User: The target is a GST N-terminal domain-containing protein from Gammaproteobacteria, and the binder is a nanobody. Where do they meet?

Target: MLKEIISMFSEKFSKNDDNSETFIKDHYLYHYSSCPFCFRVSIGMKKLGINMEKRNIHEGTEYYNELKNGGGNTMVPCLRIDNNGESKWLYESADIMRYLENNFASND

Starting nanobody: QVQLVESGGGLVRTGGSLRLSCAASGSINGNYTTKWYRQAPGLQREWIATINIFDFTFYASSVEGRFTGSRENEETVYLYLNNLEPEDTAVYYCEVRLFETNARYWGQGTQVTVSS

Predicted complex (target, then binder):
Amino acid sequence: MLKEIISMFSEKFSKNDDNSETFIKDHYLYHYSSCPFCFRVSIGMKKLGINMEKRNIHEGTEYYNELKNGGGNTMVPCLRIDNNGESKWLYESADIMRYLENNFASND
Amino acid sequence: QVQLVESGGGLVRTGGSLRLSCAASGSINGNYTTKWYRQAPGLQREWIATINIFDFTFYASSVEGRFTGSRENEETVYLYLNNLEPEDTAVYYCEVRLFETNARYWGQGTQVTVSS
């Protein structure tokens, strides 16, 4: 069953969960497979009921170059947040999680 | 301790505009996210806008393109309501969520009434 969302969240989906995850537009998580801190962010997103586009910096060179040139360093995880032609690049898994909780944690 | 006061509501005709204010007092330094909600009679409270710690803004589809949020200063966030319609009639609330602690504070609301 699909649930419709009227909020800033764009889409619900879940692979193996009973809940509906909300897809967050204009947010991009830069990562690679086996990155422990990236996994911590993924767990945190699941707890919040959200998901977003992930950009694996080991798949080709496009995402690596985006991170390097846009963010200014190649450390992951890194969260890119786009708004009106402006981007913020947030490093460090703890700061990423604090941002996500601040912005997307359920109210009430 | 943070205290919030919403203001700027009122009665306006269809197509009119209002500016809502969310003013925070107490020990506050601008490092917080403001979310706007509204609640029409008999309905559940609805999220409508977010102004985050980077001053990036996000909107519910029902208001996108008509409502604009902005931070005025460390204590005050505005929500501009344009092209108002009767279905925008509601009590409007702001919530402040501090970045460092995730502590949440709510105002008591301001009434917006849109007449035909």
């Amino acid at each position: 069953m699909l649930k419709e969302i009227i909020s800033m969240f764009s889409e619900k989906f879940s692979k193996n969960d009973d809940n509906s995850e909300t897809f967050i537009k204009d947010h991009y998580l830069y990562h690679y497979s086996s990155c422990p801190f990236c996994f911590r962010v993924s767990i945190g997103m699941k707890k919040l009921g959200i998901n977003m586009e992930k950009r694996n910096i080991h798949e080709g060179t496009e995402y690596y170059n985006e991170l390097k040139n846009g963010g200014g360093n190649t450390m992951v995880p890194c969260l890119r947040i786009d708004n009106n032609g402006e981007s913020k690049w947030l490093y460090e898994s703890a700061d990423i999680m604090r941002y996500l909780e601040n912005n997307f944690a359920s109210n009430d | 301790q943070v205290q919030l006061v919403e203001s700027g509501g009122g009665l306006v005709r269809t197509g009119g505009s209002l500016r809502l204010s969310c003013a925070a007092s107490g020990s506050i330094n601008g490092n917080y996210t403001t979310k706007w909600y509204r609640q029409a009679p008999g309905l559940q409270r609805e999220w409508i806008a977010t102004i985050n710690i980077f001053d990036f803004t996000f909107y519910a589809s029902s208001v996108e393109g008509r409502f604009t949020g902005s931070r005025e200063n460390e204590e005050t966030v505005y929500l501009y309501l344009n092209n108002l319609e009767p279905e925008d009639t509601a009590v409007y609330y702001c919530e402040v969520r501090l970045f460092e602690t995730n502590a949440r504070y709510w105002g008591q609301g301001t009434q917006v009434t849109v007449s035909s």

Reply: The modelled site spans the target's helix from Asp95 to Phe104, the following loop, and strands carrying His27, Ile81 and Lys88. Numbering is sequential along each chain, not by antibody convention. All structures and outcomes are computed, not measured experimentally.

User: What does changing the nanobody's leucine 98 to aspartate do in CDR3?

Reply: Predicted binding hardly moves, so the starting design remains the current lead. Leu98 hydrogen-bonds to target Asn102 through its backbone, while aspartate only grazes that residue. The side chain probably contributes little.

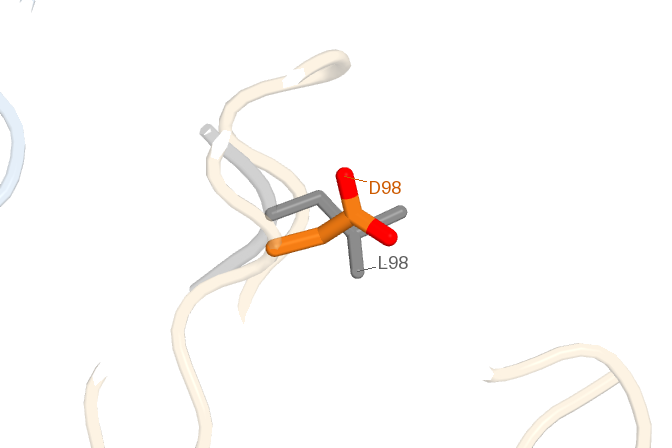
Leucine 98 to aspartate, old side chain gray and new orange, with no target residues (blue in other close-ups) near enough to draw. Throughout, dashed lines are the polar contacts of just the one model drawn; only those that persist from model to model count as bonds in the text.

User: And threonine 33 to serine, in CDR1?

Reply: Expected affinity is about the same, and threonine stays. Both hydrogen-bond to target Asn102, suggesting that the methyl group adds little here.

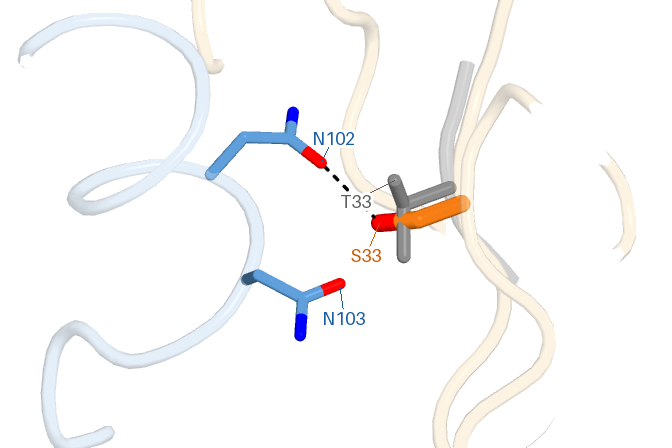
Threonine 33 to serine, beside target Asn102 and Asn103.

User: What about the nanobody's asparagine 102 to arginine, in CDR3?

Reply: This is predicted to improve binding, and the mutant becomes the current lead. Hydrogen bonds to target Glu101 and Asn102 give way to a salt bridge with Glu101. That attraction seems to outweigh the positive charge of nearby target Arg98.

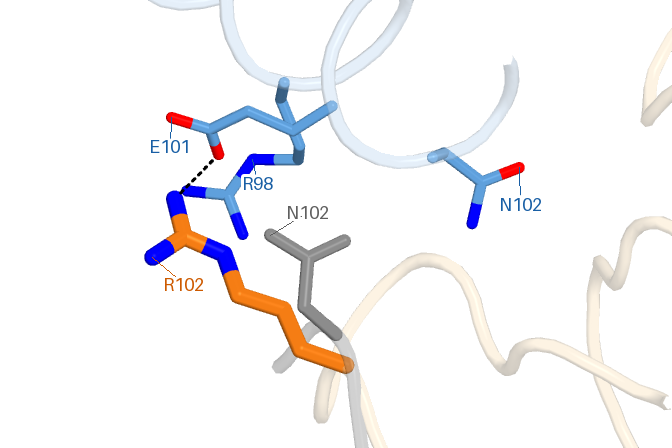
Asparagine 102 to arginine, with target Arg98, Glu101 and Asn102.

User: Arginine 97 to methionine, also in CDR3?

Reply: It is expected to reduce affinity sharply and is dropped. Arg97 rests against target Asn102 and hydrogen-bonds to the backbone there and at Ala105. The mutant cannot be placed reliably, plausibly because methionine's side chain donates no hydrogen bonds.

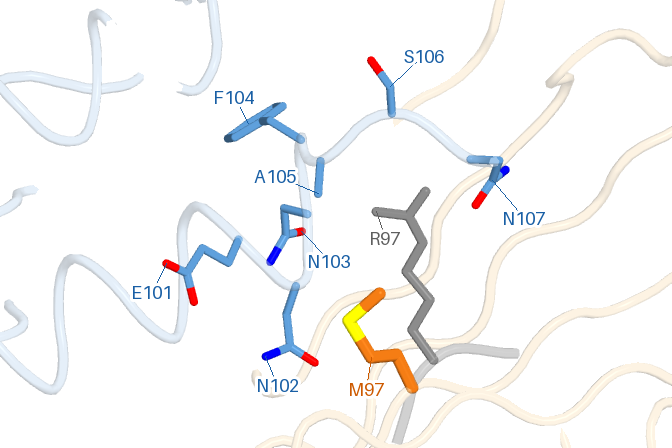
Arginine 97 to methionine, along target Glu101 through Asn107.

User: Suppose arginine 97 to phenylalanine comes with phenylalanine 99 to glycine?

Reply: The pair is predicted to impair binding severely, so neither is kept. No dependable arrangement emerges. The mutant gives up both arginine's polar tip and the ring that lies against target Arg98, Tyr99 and Asn102, so the blame cannot be divided.

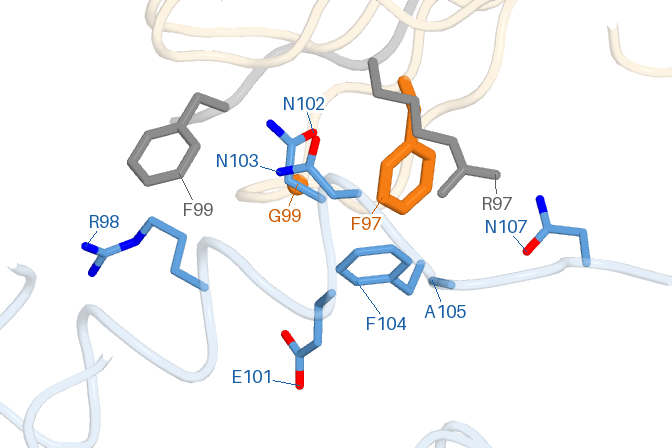
Arginine 97 to phenylalanine and phenylalanine 99 to glycine, near target Arg98, Asn102 and Ala105.

User: How about glutamate 95 to aspartate with arginine 102 to valine, both in CDR3?

Reply: Together they are expected to reduce affinity, and the current lead stands. Glu95 only brushes target Asn107, whereas Arg102 pairs with target Glu101, and neither replacement holds a lasting contact. Nanobody Thr33 and Arg97 also lose hydrogen bonds to target Asn102. A new salt bridge from nanobody Arg45 to target Asp108 apparently fails to compensate.

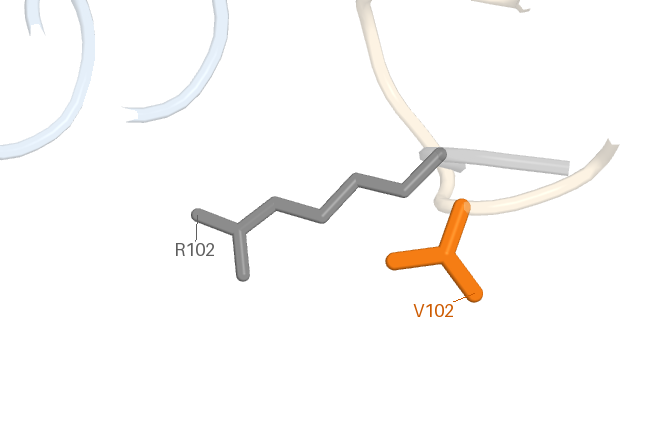
Arginine 102 to valine, with the old binder overlaid on the new pose and no target residue within drawing range.

User: What happens with arginine 104 to proline, in CDR3?

Reply: A large reduction in affinity is expected, so arginine stays. It hydrogen-bonds to target Asn107 and the backbone of Ser106, while the mutant has no trustworthy placement. Proline lacks those donors and may also distort the loop.

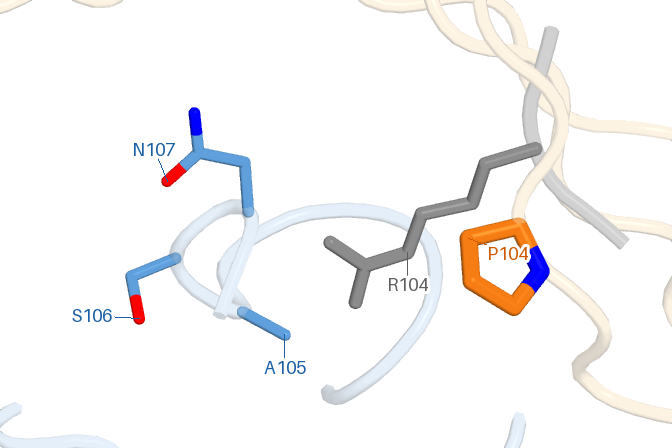
Arginine 104 to proline, beside target Ala105, Ser106 and Asn107.

User: And phenylalanine 58 to arginine, in CDR2?

Reply: This change is expected to enhance affinity and joins the current lead. Phenylalanine leans on target His27, while arginine lies against target Phe104 and hydrogen-bonds to the backbone of Asn103. A long side chain with a donor tip probably suits this helix end, where carbonyls tend to be exposed.

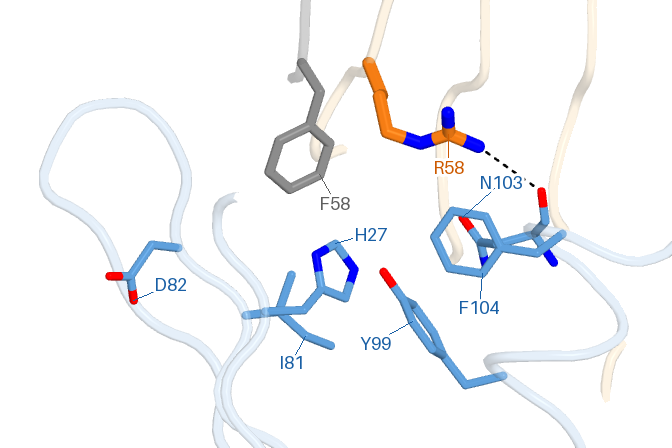
Phenylalanine 58 to arginine, with target His27, Asn103 and Phe104.

User: What of asparagine 52 to aspartate plus phenylalanine 56 to leucine, both in CDR2?

Reply: They are predicted to impair binding greatly and are set aside. In the current lead, Asn52 hydrogen-bonds to target Tyr99, and Phe56 covers the target's strands at Ile81, Asp82, Asn83, Glu86 and Lys88. The mutant yields no reliable complex, so contacts cannot show which change matters.

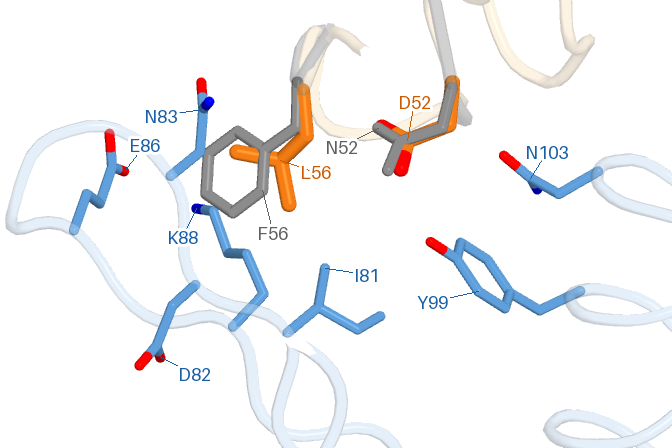
Asparagine 52 to aspartate and phenylalanine 56 to leucine, overlaid on the earlier pose near target Ile81, Lys88 and Tyr99.

User: And asparagine 52 to aspartate plus aspartate 55 to glycine, in the same loop?

Reply: Binding is predicted to improve, making this mutant the current lead. Asp52 keeps asparagine's hydrogen bond and packing with target Tyr99. Asp55 has no stable partner, and Gly55 merely skims target Asn83. These contacts do not explain the gain, and neither change can take sole credit.

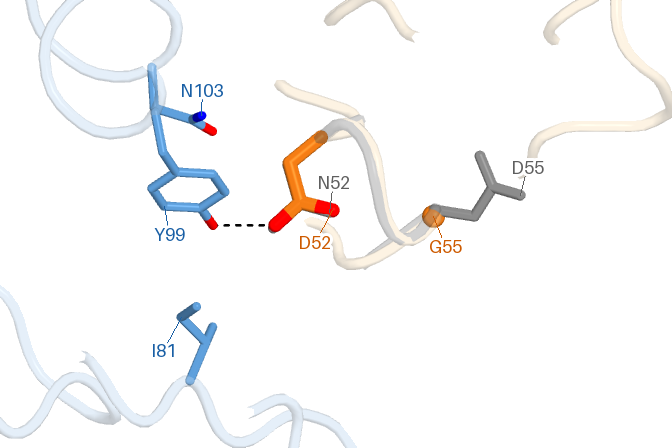
Asparagine 52 to aspartate and aspartate 55 to glycine, with target Ile81, Tyr99 and Asn103.

User: What does glycine 55 to asparagine do?

Reply: It leaves predicted binding essentially unchanged, and glycine is retained. The faint touch on target Asn83 disappears, suggesting that neither this contact nor glycine's flexibility is essential.

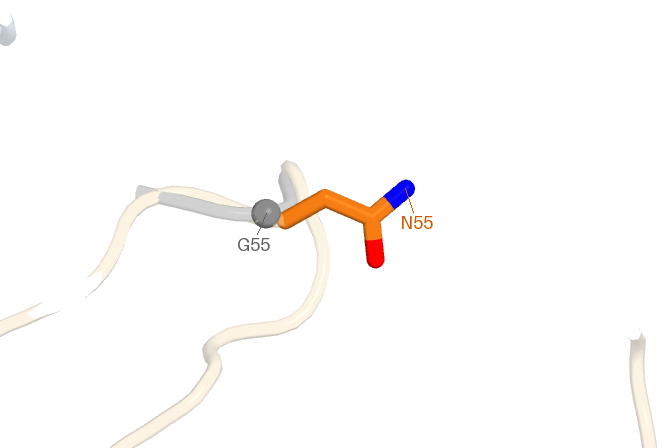
Glycine 55 to asparagine, with no target residue close enough to show.

User: What if the nanobody's arginine 102 goes back to asparagine?

Reply: The reversal is expected to reduce affinity, so arginine remains. Asparagine hydrogen-bonds to target Asn102 but gives up the salt bridge to Glu101, which supports the idea that the charge pair helps.

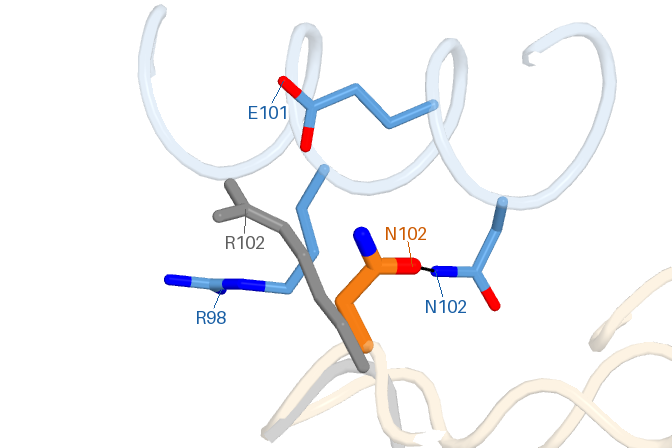
Arginine 102 to asparagine, near target Arg98, Glu101 and Asn102.

User: How does threonine 33 to leucine fare with arginine 97 to asparagine?

Reply: This combination is predicted to impair binding strongly and is discarded. Leu33 extends threonine's packing from target Asn102 to Asn103 as well. Asn97 still bonds to the backbone of target Asn102 but loses arginine's links to Glu101, Ala105 and Asn107. Its shorter reach is a likely cause, though leucine may contribute.

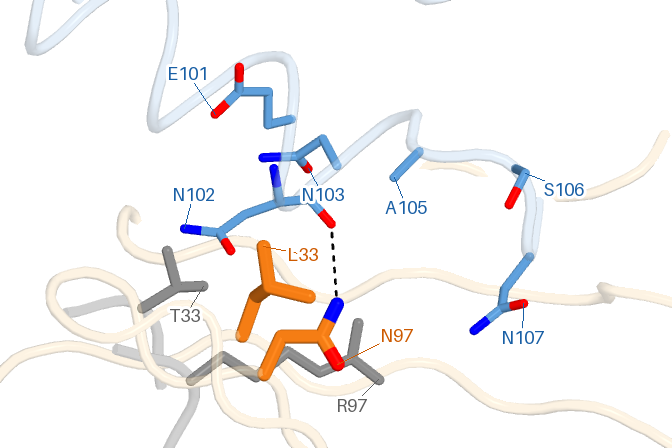
Threonine 33 to leucine and arginine 97 to asparagine, with target Glu101, Asn102, Asn103, Ala105 and Asn107.

User: Threonine 50 to glycine with phenylalanine 56 to histidine, in CDR2?

Reply: Expected affinity is greatly reduced, and the current lead is unchanged. Glycine loses threonine's slight contact with target Asn103. Histidine keeps target Ile81 and Asn83 but leaves Asp82, Glu86 and Lys88 for Asp26 and His27, while nanobody Arg97 loses hydrogen bonds to the helix. The interface seems to shift, and either change could be responsible.

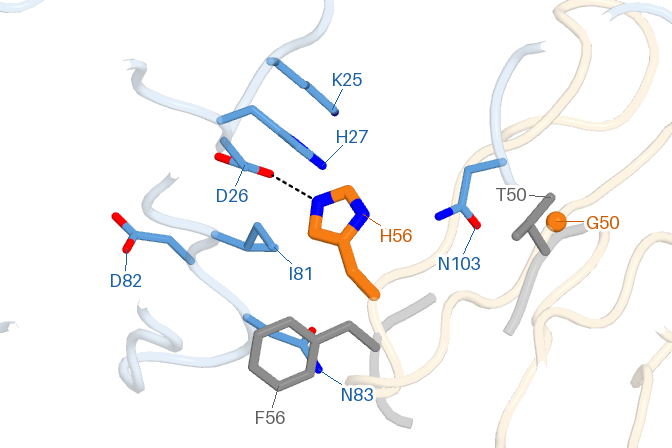
Threonine 50 to glycine and phenylalanine 56 to histidine, near target Asp26, His27, Ile81, Asn83 and Asn103.

User: What about phenylalanine 56 to leucine alone?

Reply: It is predicted to impair binding, so phenylalanine stays. Leucine reaches target Ile81 and Asn83 but not Asp82, Glu86 or Lys88, suggesting that the broad ring covers the strands better. The earlier Leu56 mutant, which could not be placed, differs only in having Asp55, so that charge may be unfavorable alongside Asp52.

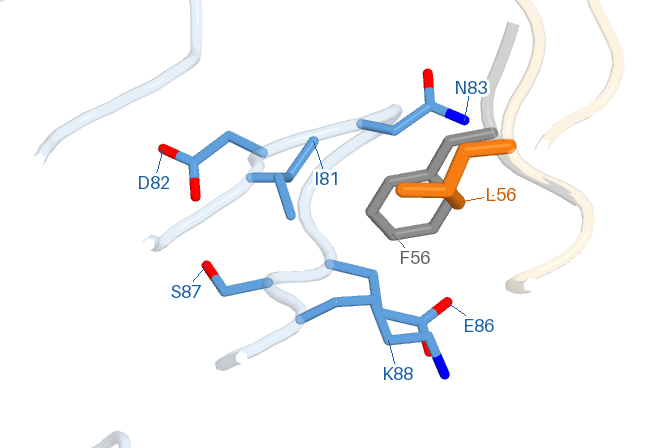
Phenylalanine 56 to leucine, against target Ile81, Asp82, Asn83, Glu86 and Lys88.

User: And phenylalanine 99 to threonine, in CDR3?

Reply: Reduced affinity is expected, and the change is not kept. The ring spans target Asp95, Arg98 and Tyr99, whereas threonine meets only Arg98. It is probably too small to cover this face of the helix.

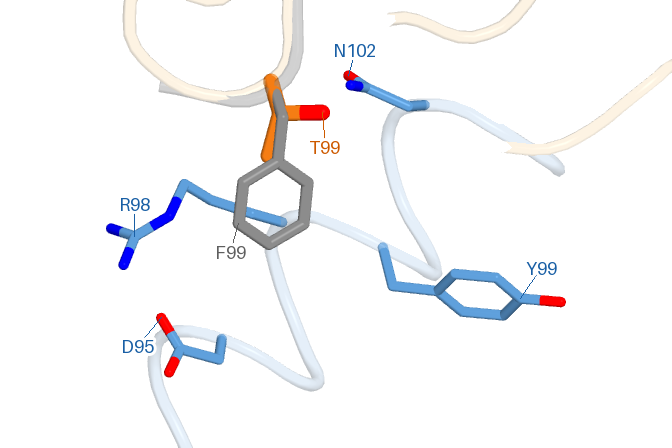
Phenylalanine 99 to threonine, beside target Asp95, Arg98 and Tyr99.

User: Which design comes out best overall?

Reply: The current lead, carrying asparagine 52 to aspartate, aspartate 55 to glycine, phenylalanine 58 to arginine and asparagine 102 to arginine. Together these are predicted to improve binding greatly over the start, with a confidently modelled interface.

Final nanobody: QVQLVESGGGLVRTGGSLRLSCAASGSINGNYTTKWYRQAPGLQREWIATIDIFGFTRYASSVEGRFTGSRENEETVYLYLNNLEPEDTAVYYCEVRLFETRARYWGQGTQVTVSS

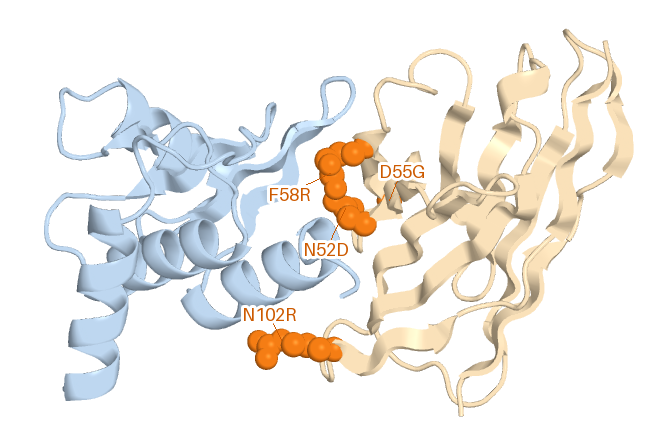
The whole final complex, target pale blue and binder pale orange, with side chains that differ from the start as orange spheres.

User: So what does this target want from a binder?

Reply: The predictions favor aromatic rings on the target's strands and helix: nanobody Phe56 from Ile81 to Lys88, and Phe99 on Asp95, Arg98 and Tyr99. Nanobody Phe54 touches both surfaces, though it is never varied.

They also favor long hydrogen-bond donors around the helix end and following loop. Nanobody Arg58, Arg97 and Arg104 engage the target's backbone, while Arg102 pairs with target Glu101. Nanobody Asp52, facing target Tyr99, fares well with a neutral residue at 55, and serine at 33 or aspartate at 98 makes little difference in the starting design.

The predictions argue against shrinking the nanobody's rings at 56 and 99, removing its positive charge at 102, putting proline at 104, or replacing Arg97, since every mutant lacking that arginine is expected to bind far more weakly.